Designing a minibinder against chemotaxis protein CheW

The target, CheW: MTDEAPLPQSDRRARILDERTRELARRRIGPRAAAAHGEAHLVCSLGRNHVGLPVASVAGVLPAKPCTPVPGAPPAVLGVFGHEGRTATAADLATALGVARAANGDPGGAGVFVMLKGADPRLALRVDSVQTVEPLAASEPAEAMGRDGGSAFAVGYAPLATPSGPAIVTLLDAERLVRSLLSPSPAPGA

The starting binder, 66 residues long: SSLREDFREAYREFKELAKEEMQKLRELLEEMGISEEDIEETLEKTMKTLYIDFKPEFFQNYAASQ

Backbone model:
């Protein structure tokens, strides 16, 4: 059974992005329904995508470093590394979100590890880069938008003005990420 | 007392901390469903990395505090 649309991936991505833009426009008319406005978020890049992590959830940022691989771990898990006498697990955030990275658009850097608070053992998320810190509030809660499974960690979306034009920042739930990435795999090696 | 005694005590504290970290990591890997064989291999490699990475910084900071 082939239920897949014959459309190219680029066309499907464009349609999804266009639909998200239209949904945000339809709902921006009223007052913002997000929690405290101006809550600081660390804005990170994943290829052409932007994600935001609440600064209150970030323990630190460091250049990505080699990890000890964990055989049998889920694909998003890069491995384990040591930092300041403690262990941490590194996970690739793009893989965890199901977001495709532009391979030839990558500047060739190993990326950046964003250390999260509250996890023990500690968790680091690999992103392409850390862009800025911005006060952001979700203009659309992820629950109201009916997101598919690849966006299970999104709390909402916020617009961000950049020098190259407007962008949409996916605001992430750090606690939900930690819980999901540290829970048992549904299948060995998956 | 002596710098040698202080050094030994700091090293003992590091070893105890490292043991706690490895136990936490083991429990995480068990929760992730990783096989016992792969867990042991991962723990062994991680301990070596943790020891090398932390040891010079730990002792340099200790010496500076004297």
């Amino acid at each position: 059974m082939t239920d897949e649309a014959p459309l190219p991936q680029s066309d499907r991505r464009a349609r999804i992005l266009d639909e998200r833009t239209r949904e945000l426009a339809r709902r921006r008319i009223g007052p913002r329904a997000a929690a405290a406005h101006g809550e600081a978020h660390l804005v990170c890049s994943l290829g052409r995508n932007h994600v935001g992590l609440p600064v209150a959830s970030v323990a630190g940022v460091l250049p990505a470093k080699p990890c000890t691989p964990v055989p049998g771990a889920p694909p998003a898990v890069l491995g384990v590394f040591g930092h300041e006498g403690r262990t941490a697990t590194a996970a690739d955030l793009a893989t965890a979100l199901g977001v495709a990275r532009a391979a030839n658009g990558d500047p060739g850097g190993a990326g950046v590890f964003v250390m999260l608070k509250g996890a023990d053992p500690r968790l680091a998320l690999r992103v392409d880069s850390v862009q800025t810190v911005e006060p952001l509030a979700a203009s659309e809660p992820a629950e109201a938008m009916g997101r598919d499974g690849g966006s299970a960690f999104a709390v909402g979306y916020a617009p961000l003005a950049t020098p190259s034009g407007p962008a949409i920042v996916t605001l992430l739930d750090a606690e939900r990420l930690v819980r999901s990435l540290l829970s048992p795999s549904p299948a060995p090696g998956a | 007392s002596s710098l040698r005694e202080d050094f030994r005590e700091a090293y003992r504290e590091f070893k105890e901390l490292a043991k706690e970290e490895m136990q936490k990591l083991r429990e995480l890997l068990e929760e992730m469903g990783i096989s016992e064989e792969d867990i042991e291999e991962t723990l062994e490699k991680t301990m070596k990395t943790l020891y090398i990475d932390f040891k010079p910084e730990f002792f340099q900071n200790y010496a500076a505090s004297q």

The site on CheW takes in a proline-rich loop from Thr68 to Pro74, strand residues Val80, Arg86 and Thr87, the Asp120 and Pro121 loop, and the stretch from Leu181 to Ser185. Charged Lys65 and Glu84 also belong to it. The binder meets this surface with two helices and nearby loops. Every structure and outcome here is computed, and none is measured. Each swap is made in the binder, and each mutant is compared with the running best, initially the starting design.

The first mutant changes methionine 32 to phenylalanine in the first helix, where the methionine only grazes the target's Ala73, Pro74, Val77 and Leu181 to Ser185. Introducing the swap decreases predicted affinity. The model cannot place this mutant with confidence, so there are no contacts to explain why.

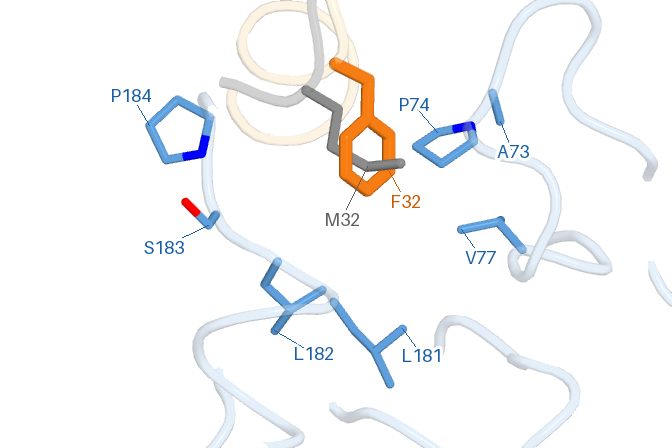
Methionine 32 to phenylalanine near the target's Pro74, Val77 and Leu182, with the old side chain gray, the new one orange and target residues blue. Throughout, dashed lines are the polar contacts of just the one model drawn; the text follows the consensus of the predictions, so the two can differ.

Next is leucine 29 to phenylalanine, at a first-helix position resting on the target's Val70. This swap strengthens predicted binding and becomes part of the running best. The ring reaches both Val70 and Val80, probably covering that hydrophobic patch more fully. The binder's Leu25 also gains the target's Thr87 and Pro121, while its Ile34 leaves Val70.

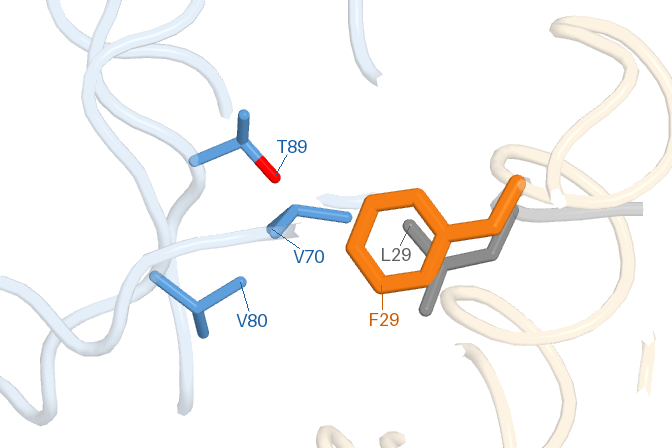
Leucine 29 to phenylalanine, with the target's Val70, Val80 and Thr89.

Leucine 25 to methionine alters that first-helix residue, now lying against the target's Val80, Thr87 and Pro121. Once the swap is made, the modelled interaction is undermined, and no reliable pose emerges. A flexible, unbranched chain may fill this spot less well than leucine.

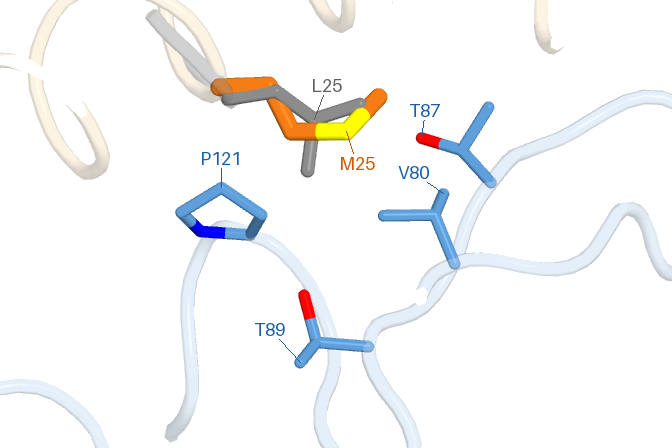
Leucine 25 to methionine, with the target's Val80, Thr87 and Pro121.

One turn along, leucine 28 to phenylalanine replaces a side chain touching the target's Pro121 and Leu182. Given this swap, the model expects diminished binding. The ring has the same two partners, so the contacts leave the loss unexplained.

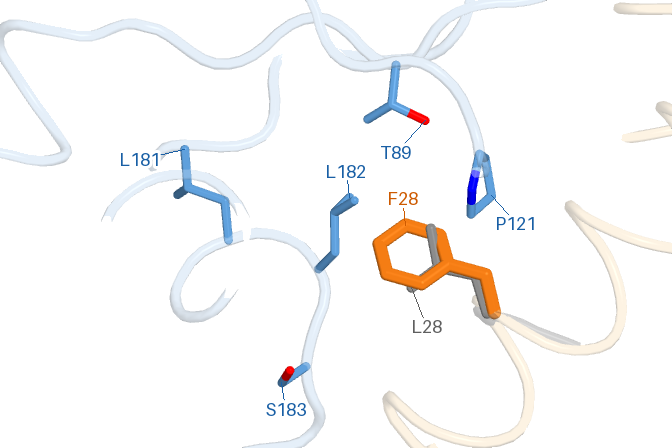
Leucine 28 to phenylalanine near the target's Pro121 and Leu182, with the old binder laid onto the new pose.

Methionine 32 to tryptophan returns to a residue that, in the running best, sits against the target's Pro74. Honestly, this mutant looks like a large improvement in the prediction, and it is carried forward. The indole contacts the target's Ala73, Pro74, Val77, Leu182 and Pro184 and hydrogen bonds to the Leu182 backbone, although two binder contacts elsewhere lapse. Tryptophan probably suits this hollow because it combines a broad face with a hydrogen bond donor, which phenylalanine lacks.

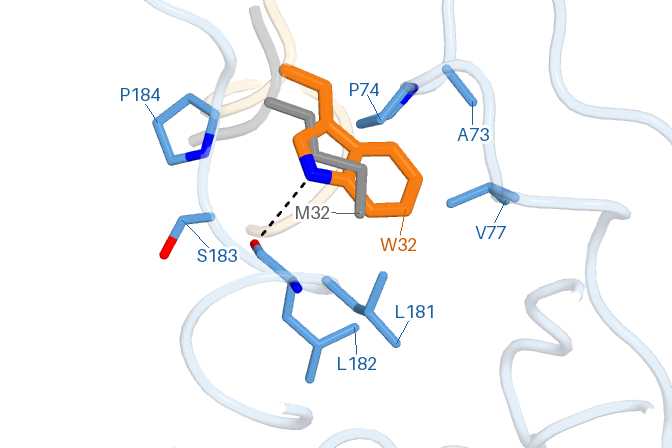
Methionine 32 to tryptophan, with the target's Ala73, Pro74, Val77, Leu182 and Pro184.

Tryptophan 32 to alanine trims the side chain making those contacts to a methyl group. Introducing it sharply decreases predicted affinity and leaves the pose uncertain. Alanine presumably can neither span the hollow nor replace the indole's hydrogen bond.

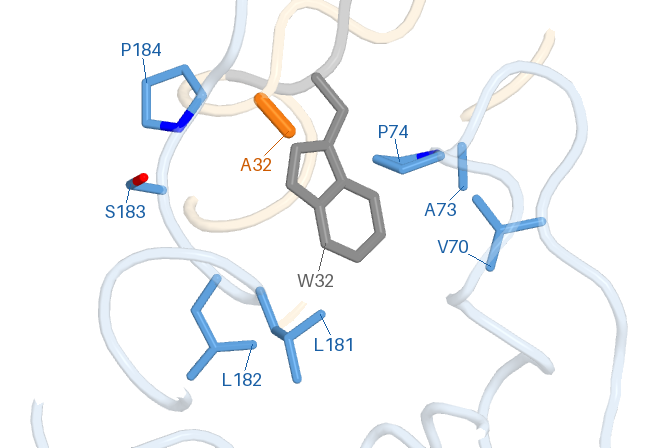
Tryptophan 32 to alanine, with the target's Ala73, Pro74, Leu182 and Pro184.

Earlier in the first helix comes glutamate 21 to valine. The glutamate lies against the target's Arg86, forms a salt bridge with it, and hydrogen bonds to both the side chain and backbone of Thr87. The swap greatly weakens predicted binding, with no dependable pose. Valine's side chain offers no charge or hydrogen bond acceptor, the likely cause.

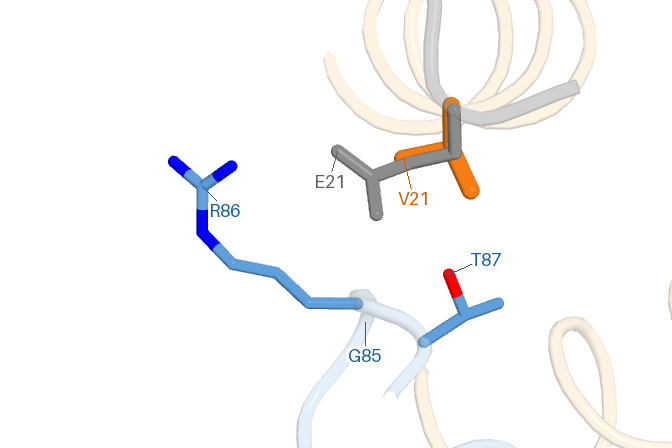
Glutamate 21 to valine, with the target's Gly85, Arg86 and Thr87.

Glutamate 21 to aspartate shortens the same partner of Arg86 and Thr87 by one carbon. Once it is made, the modelled interaction is strengthened, and the mutant becomes the running best. Aspartate keeps the salt bridge and both hydrogen bonds and now nestles against Thr87, while the binder's Leu17 comes to rest on Arg86. The shorter acid may hold the same polar network with less freedom of motion to give up.

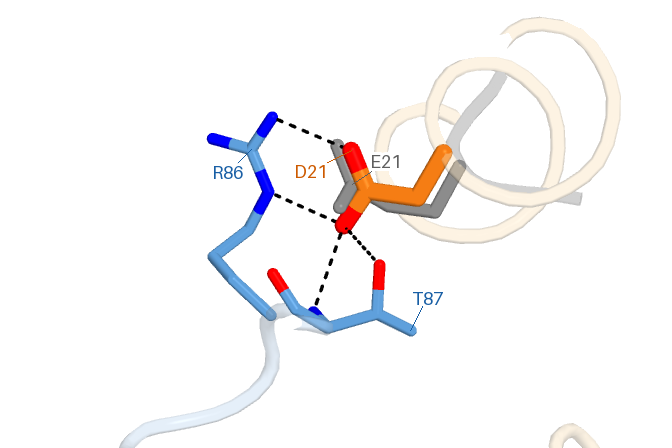
Glutamate 21 to aspartate, with the target's Arg86 and Thr87.

In the loop after the second helix, glutamate 57 to lysine reverses a charge that touches the target's similarly charged Glu84. Given this swap, the model expects essentially unaltered binding, and the glutamate stays. Lysine finds no lasting partner. Elsewhere, the binder's Glu20 gains a salt bridge to the target's Arg86 and Trp32 touches Pro184, but three second-helix contacts disappear.

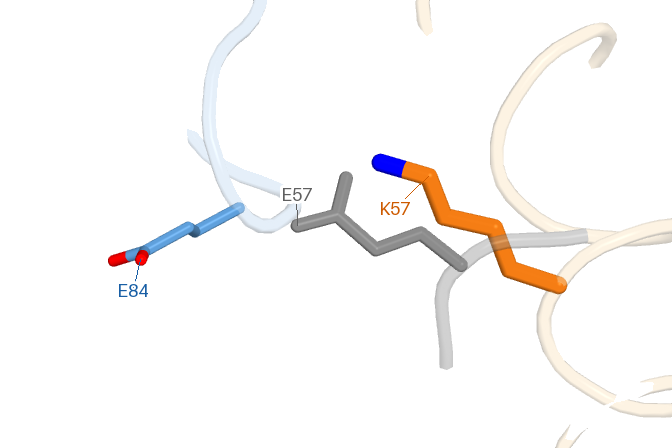
Glutamate 57 to lysine, with the target's Glu84.

Glutamate 57 to aspartate shortens that same neighbor of Glu84. Honestly, the prediction looks like a wash, and the running best stands. Aspartate has no steady hold on the target either, suggesting that this position contributes little with either charge.

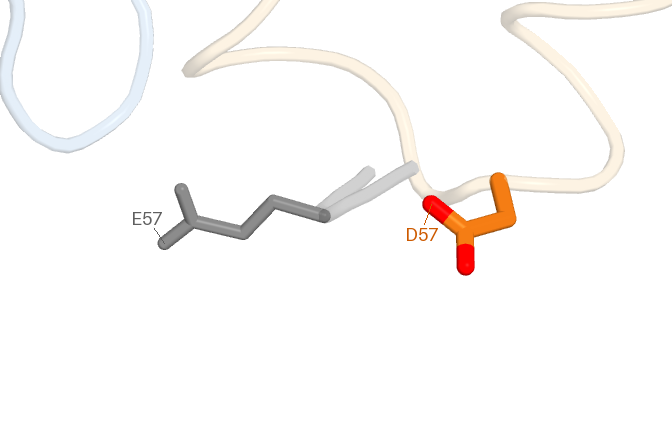
Glutamate 57 to aspartate, with the old binder laid onto the new pose and no target residue near enough to draw.

The next mutant combines glutamate 31 to glycine in the first helix, isoleucine 34 to valine in the connecting loop, and aspartate 53 to glutamate in the second helix. The old residues respectively touch the target's Pro184, touch Gly72, and form a salt bridge with Lys65. Introducing the three increases predicted affinity, and all are kept. Gly31 makes a backbone-to-backbone hydrogen bond with Ser185, Val34 contacts Val70, and Glu53 retains the salt bridge. The binder's Asp21 loses its bond to the Thr87 side chain, and its Thr42 and Thr46 lose packing contacts. Glycine may let the backbones approach, but no single swap can be credited.

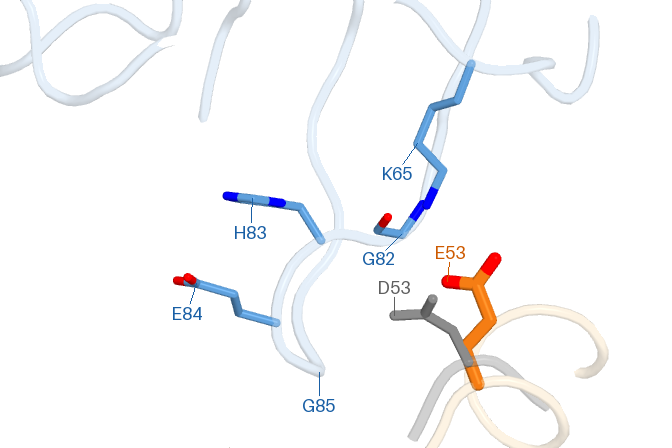
Aspartate 53 to glutamate, with the target's Lys65 and Gly82 to Gly85.

Leucine 25 to proline revisits the side chain set among the target's Val80, Thr87 and Pro121. This swap severely weakens predicted binding. Of those three, proline reaches only Pro121, and the binder's Leu17 and Phe58 lose their contacts despite some gains around Arg86 and Thr87. Proline probably underfills the space and strains the helix, having no backbone amide hydrogen.

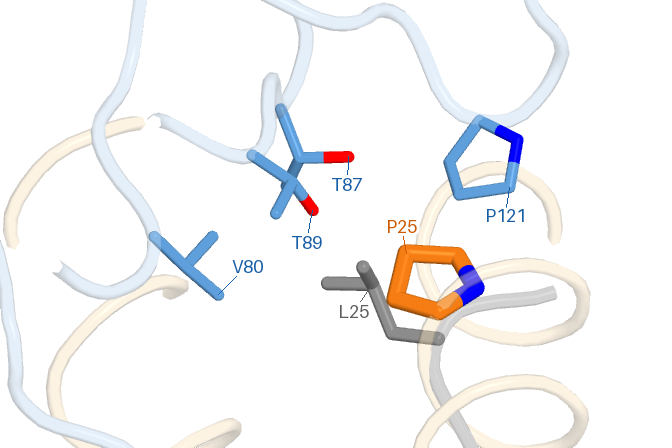
Leucine 25 to proline, with the target's Val80, Thr87 and Pro121.

Another mutant joins glycine 31 to methionine, threonine 42 to asparagine and glutamate 53 to phenylalanine. Beforehand, Gly31 bonds to the target's Ser185, Thr42 in the second helix skims Thr68 to Pro71, and Glu53 pairs with Lys65. Once these swaps are made, the modelled interaction is badly undermined. Met31 lies on Ser183 and Pro184, Asn42 hydrogen bonds to the Thr68 and Pro69 backbone, and Phe53 has no stable partner. The binder's Lys24 also nears the target's positive Arg86. Losing the Ser185 bond and Lys65 salt bridge may outweigh the new contacts, though the swaps cannot be separated.

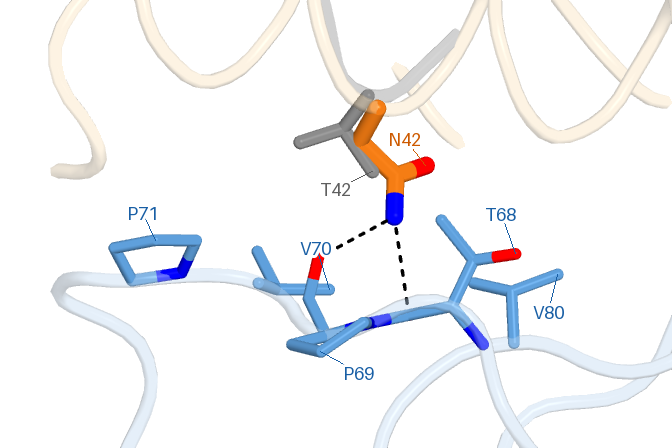
Threonine 42 to asparagine, with the target's Thr68 to Pro71 and Val80.

Lysine 45 to isoleucine changes a second-helix residue leaning on the target's Thr68. Given this swap, the model expects about the same binding, so lysine remains. Isoleucine leans on Thr68 too, and the binder's Asp21 regains its bond to the Thr87 side chain. The Thr68 contact apparently needs no charge.

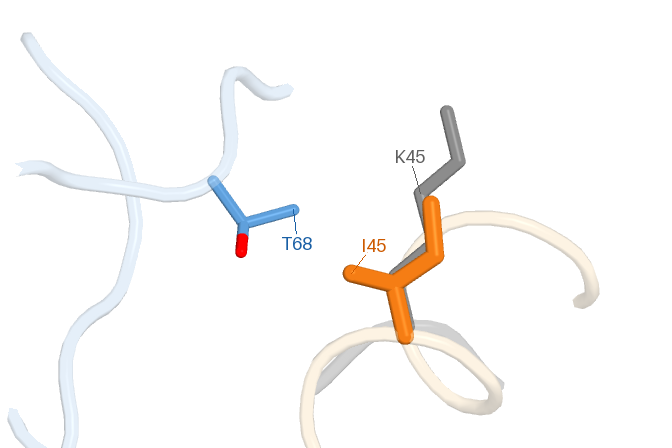
Lysine 45 to isoleucine, with the target's Thr68.

Leucine 25 to phenylalanine puts a ring where leucine meets the target's Val80, Thr87 and Pro121. Honestly, the prediction looks like a long step backward. The ring keeps all three partners and adds Ala88, so the contacts do not account for the loss. Together with methionine and proline, it suggests that this spot selects for leucine's shape.

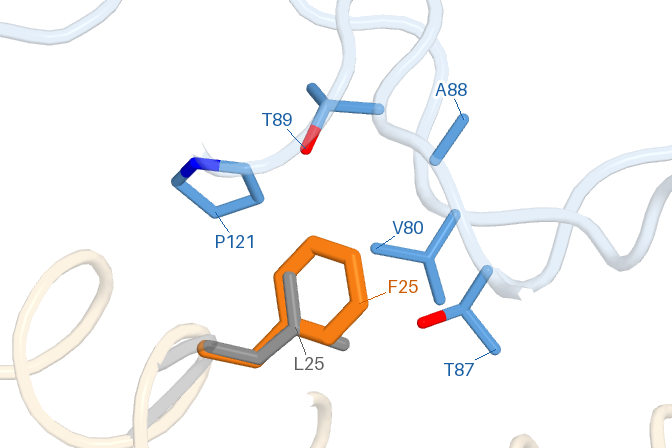
Leucine 25 to phenylalanine near the target's Val80, Thr87, Ala88 and Pro121, with the old binder laid onto the new pose.

Phenylalanine 29 to methionine replaces the ring spanning the target's Val70 and Val80. Introducing it greatly decreases predicted affinity. Methionine touches only Val70, as leucine did, and the binder's Leu25 loses Thr87 and Pro121 while Val34 loses Val70. New contacts from the binder's Trp32 and Glu53 do not appear to compensate. The ring probably both bridges the valines and helps seat its neighbors.

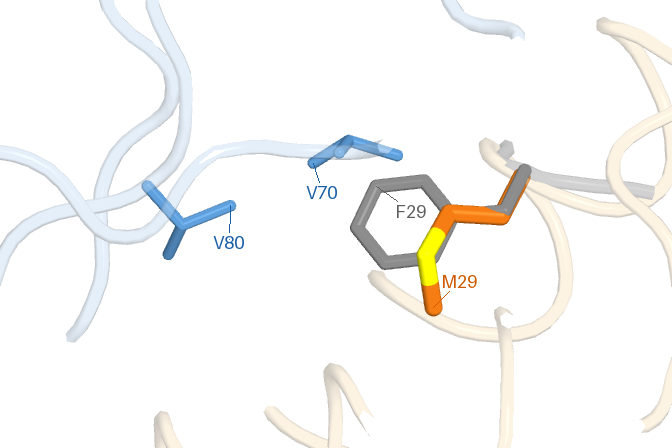
Phenylalanine 29 to methionine, with the target's Val70 and Val80.

The best design overall carries Asp21, Phe29, Gly31, Trp32, Val34 and Glu53. It has a confidently modelled interface and is predicted to bind far better than the start.

Its sequence: SSLREDFREAYREFKELAKEDMQKLRELFEGWGVSEEDIEETLEKTMKTLYIEFKPEFFQNYAASQ

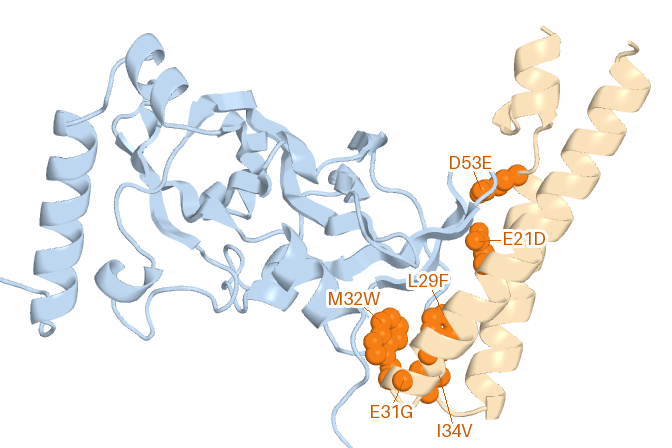
The whole final complex, with the target pale blue, the binder pale orange and side chains that differ from the start as orange spheres.

The predictions favor a binder whose first helix carries the interface. Position 32 wants tryptophan, covering the target's Ala73, Pro74 and Val77 and bonding to nearby backbone, at Ser183 in the final model. Position 29 wants phenylalanine across Val70 and Val80. Leucine is preferred at 25, against Val80, Thr87 and Pro121, and at 28, against Pro121 and Leu182. Position 21 wants an acid for Arg86 and Thr87, preferably aspartate.

Around this core, the binder's Gly31, Val34 and Glu53 are favored as a set. Its Lys24 pairs with the target's Asp120, though that position is never varied, and positions 45 and 57 tolerate the swaps tried. The predictions argue against phenylalanine or alanine at 32, methionine at 29, valine at 21, phenylalanine at 28, and methionine, proline or phenylalanine at 25. On this surface, additional contacts alone are no assurance of stronger predicted binding.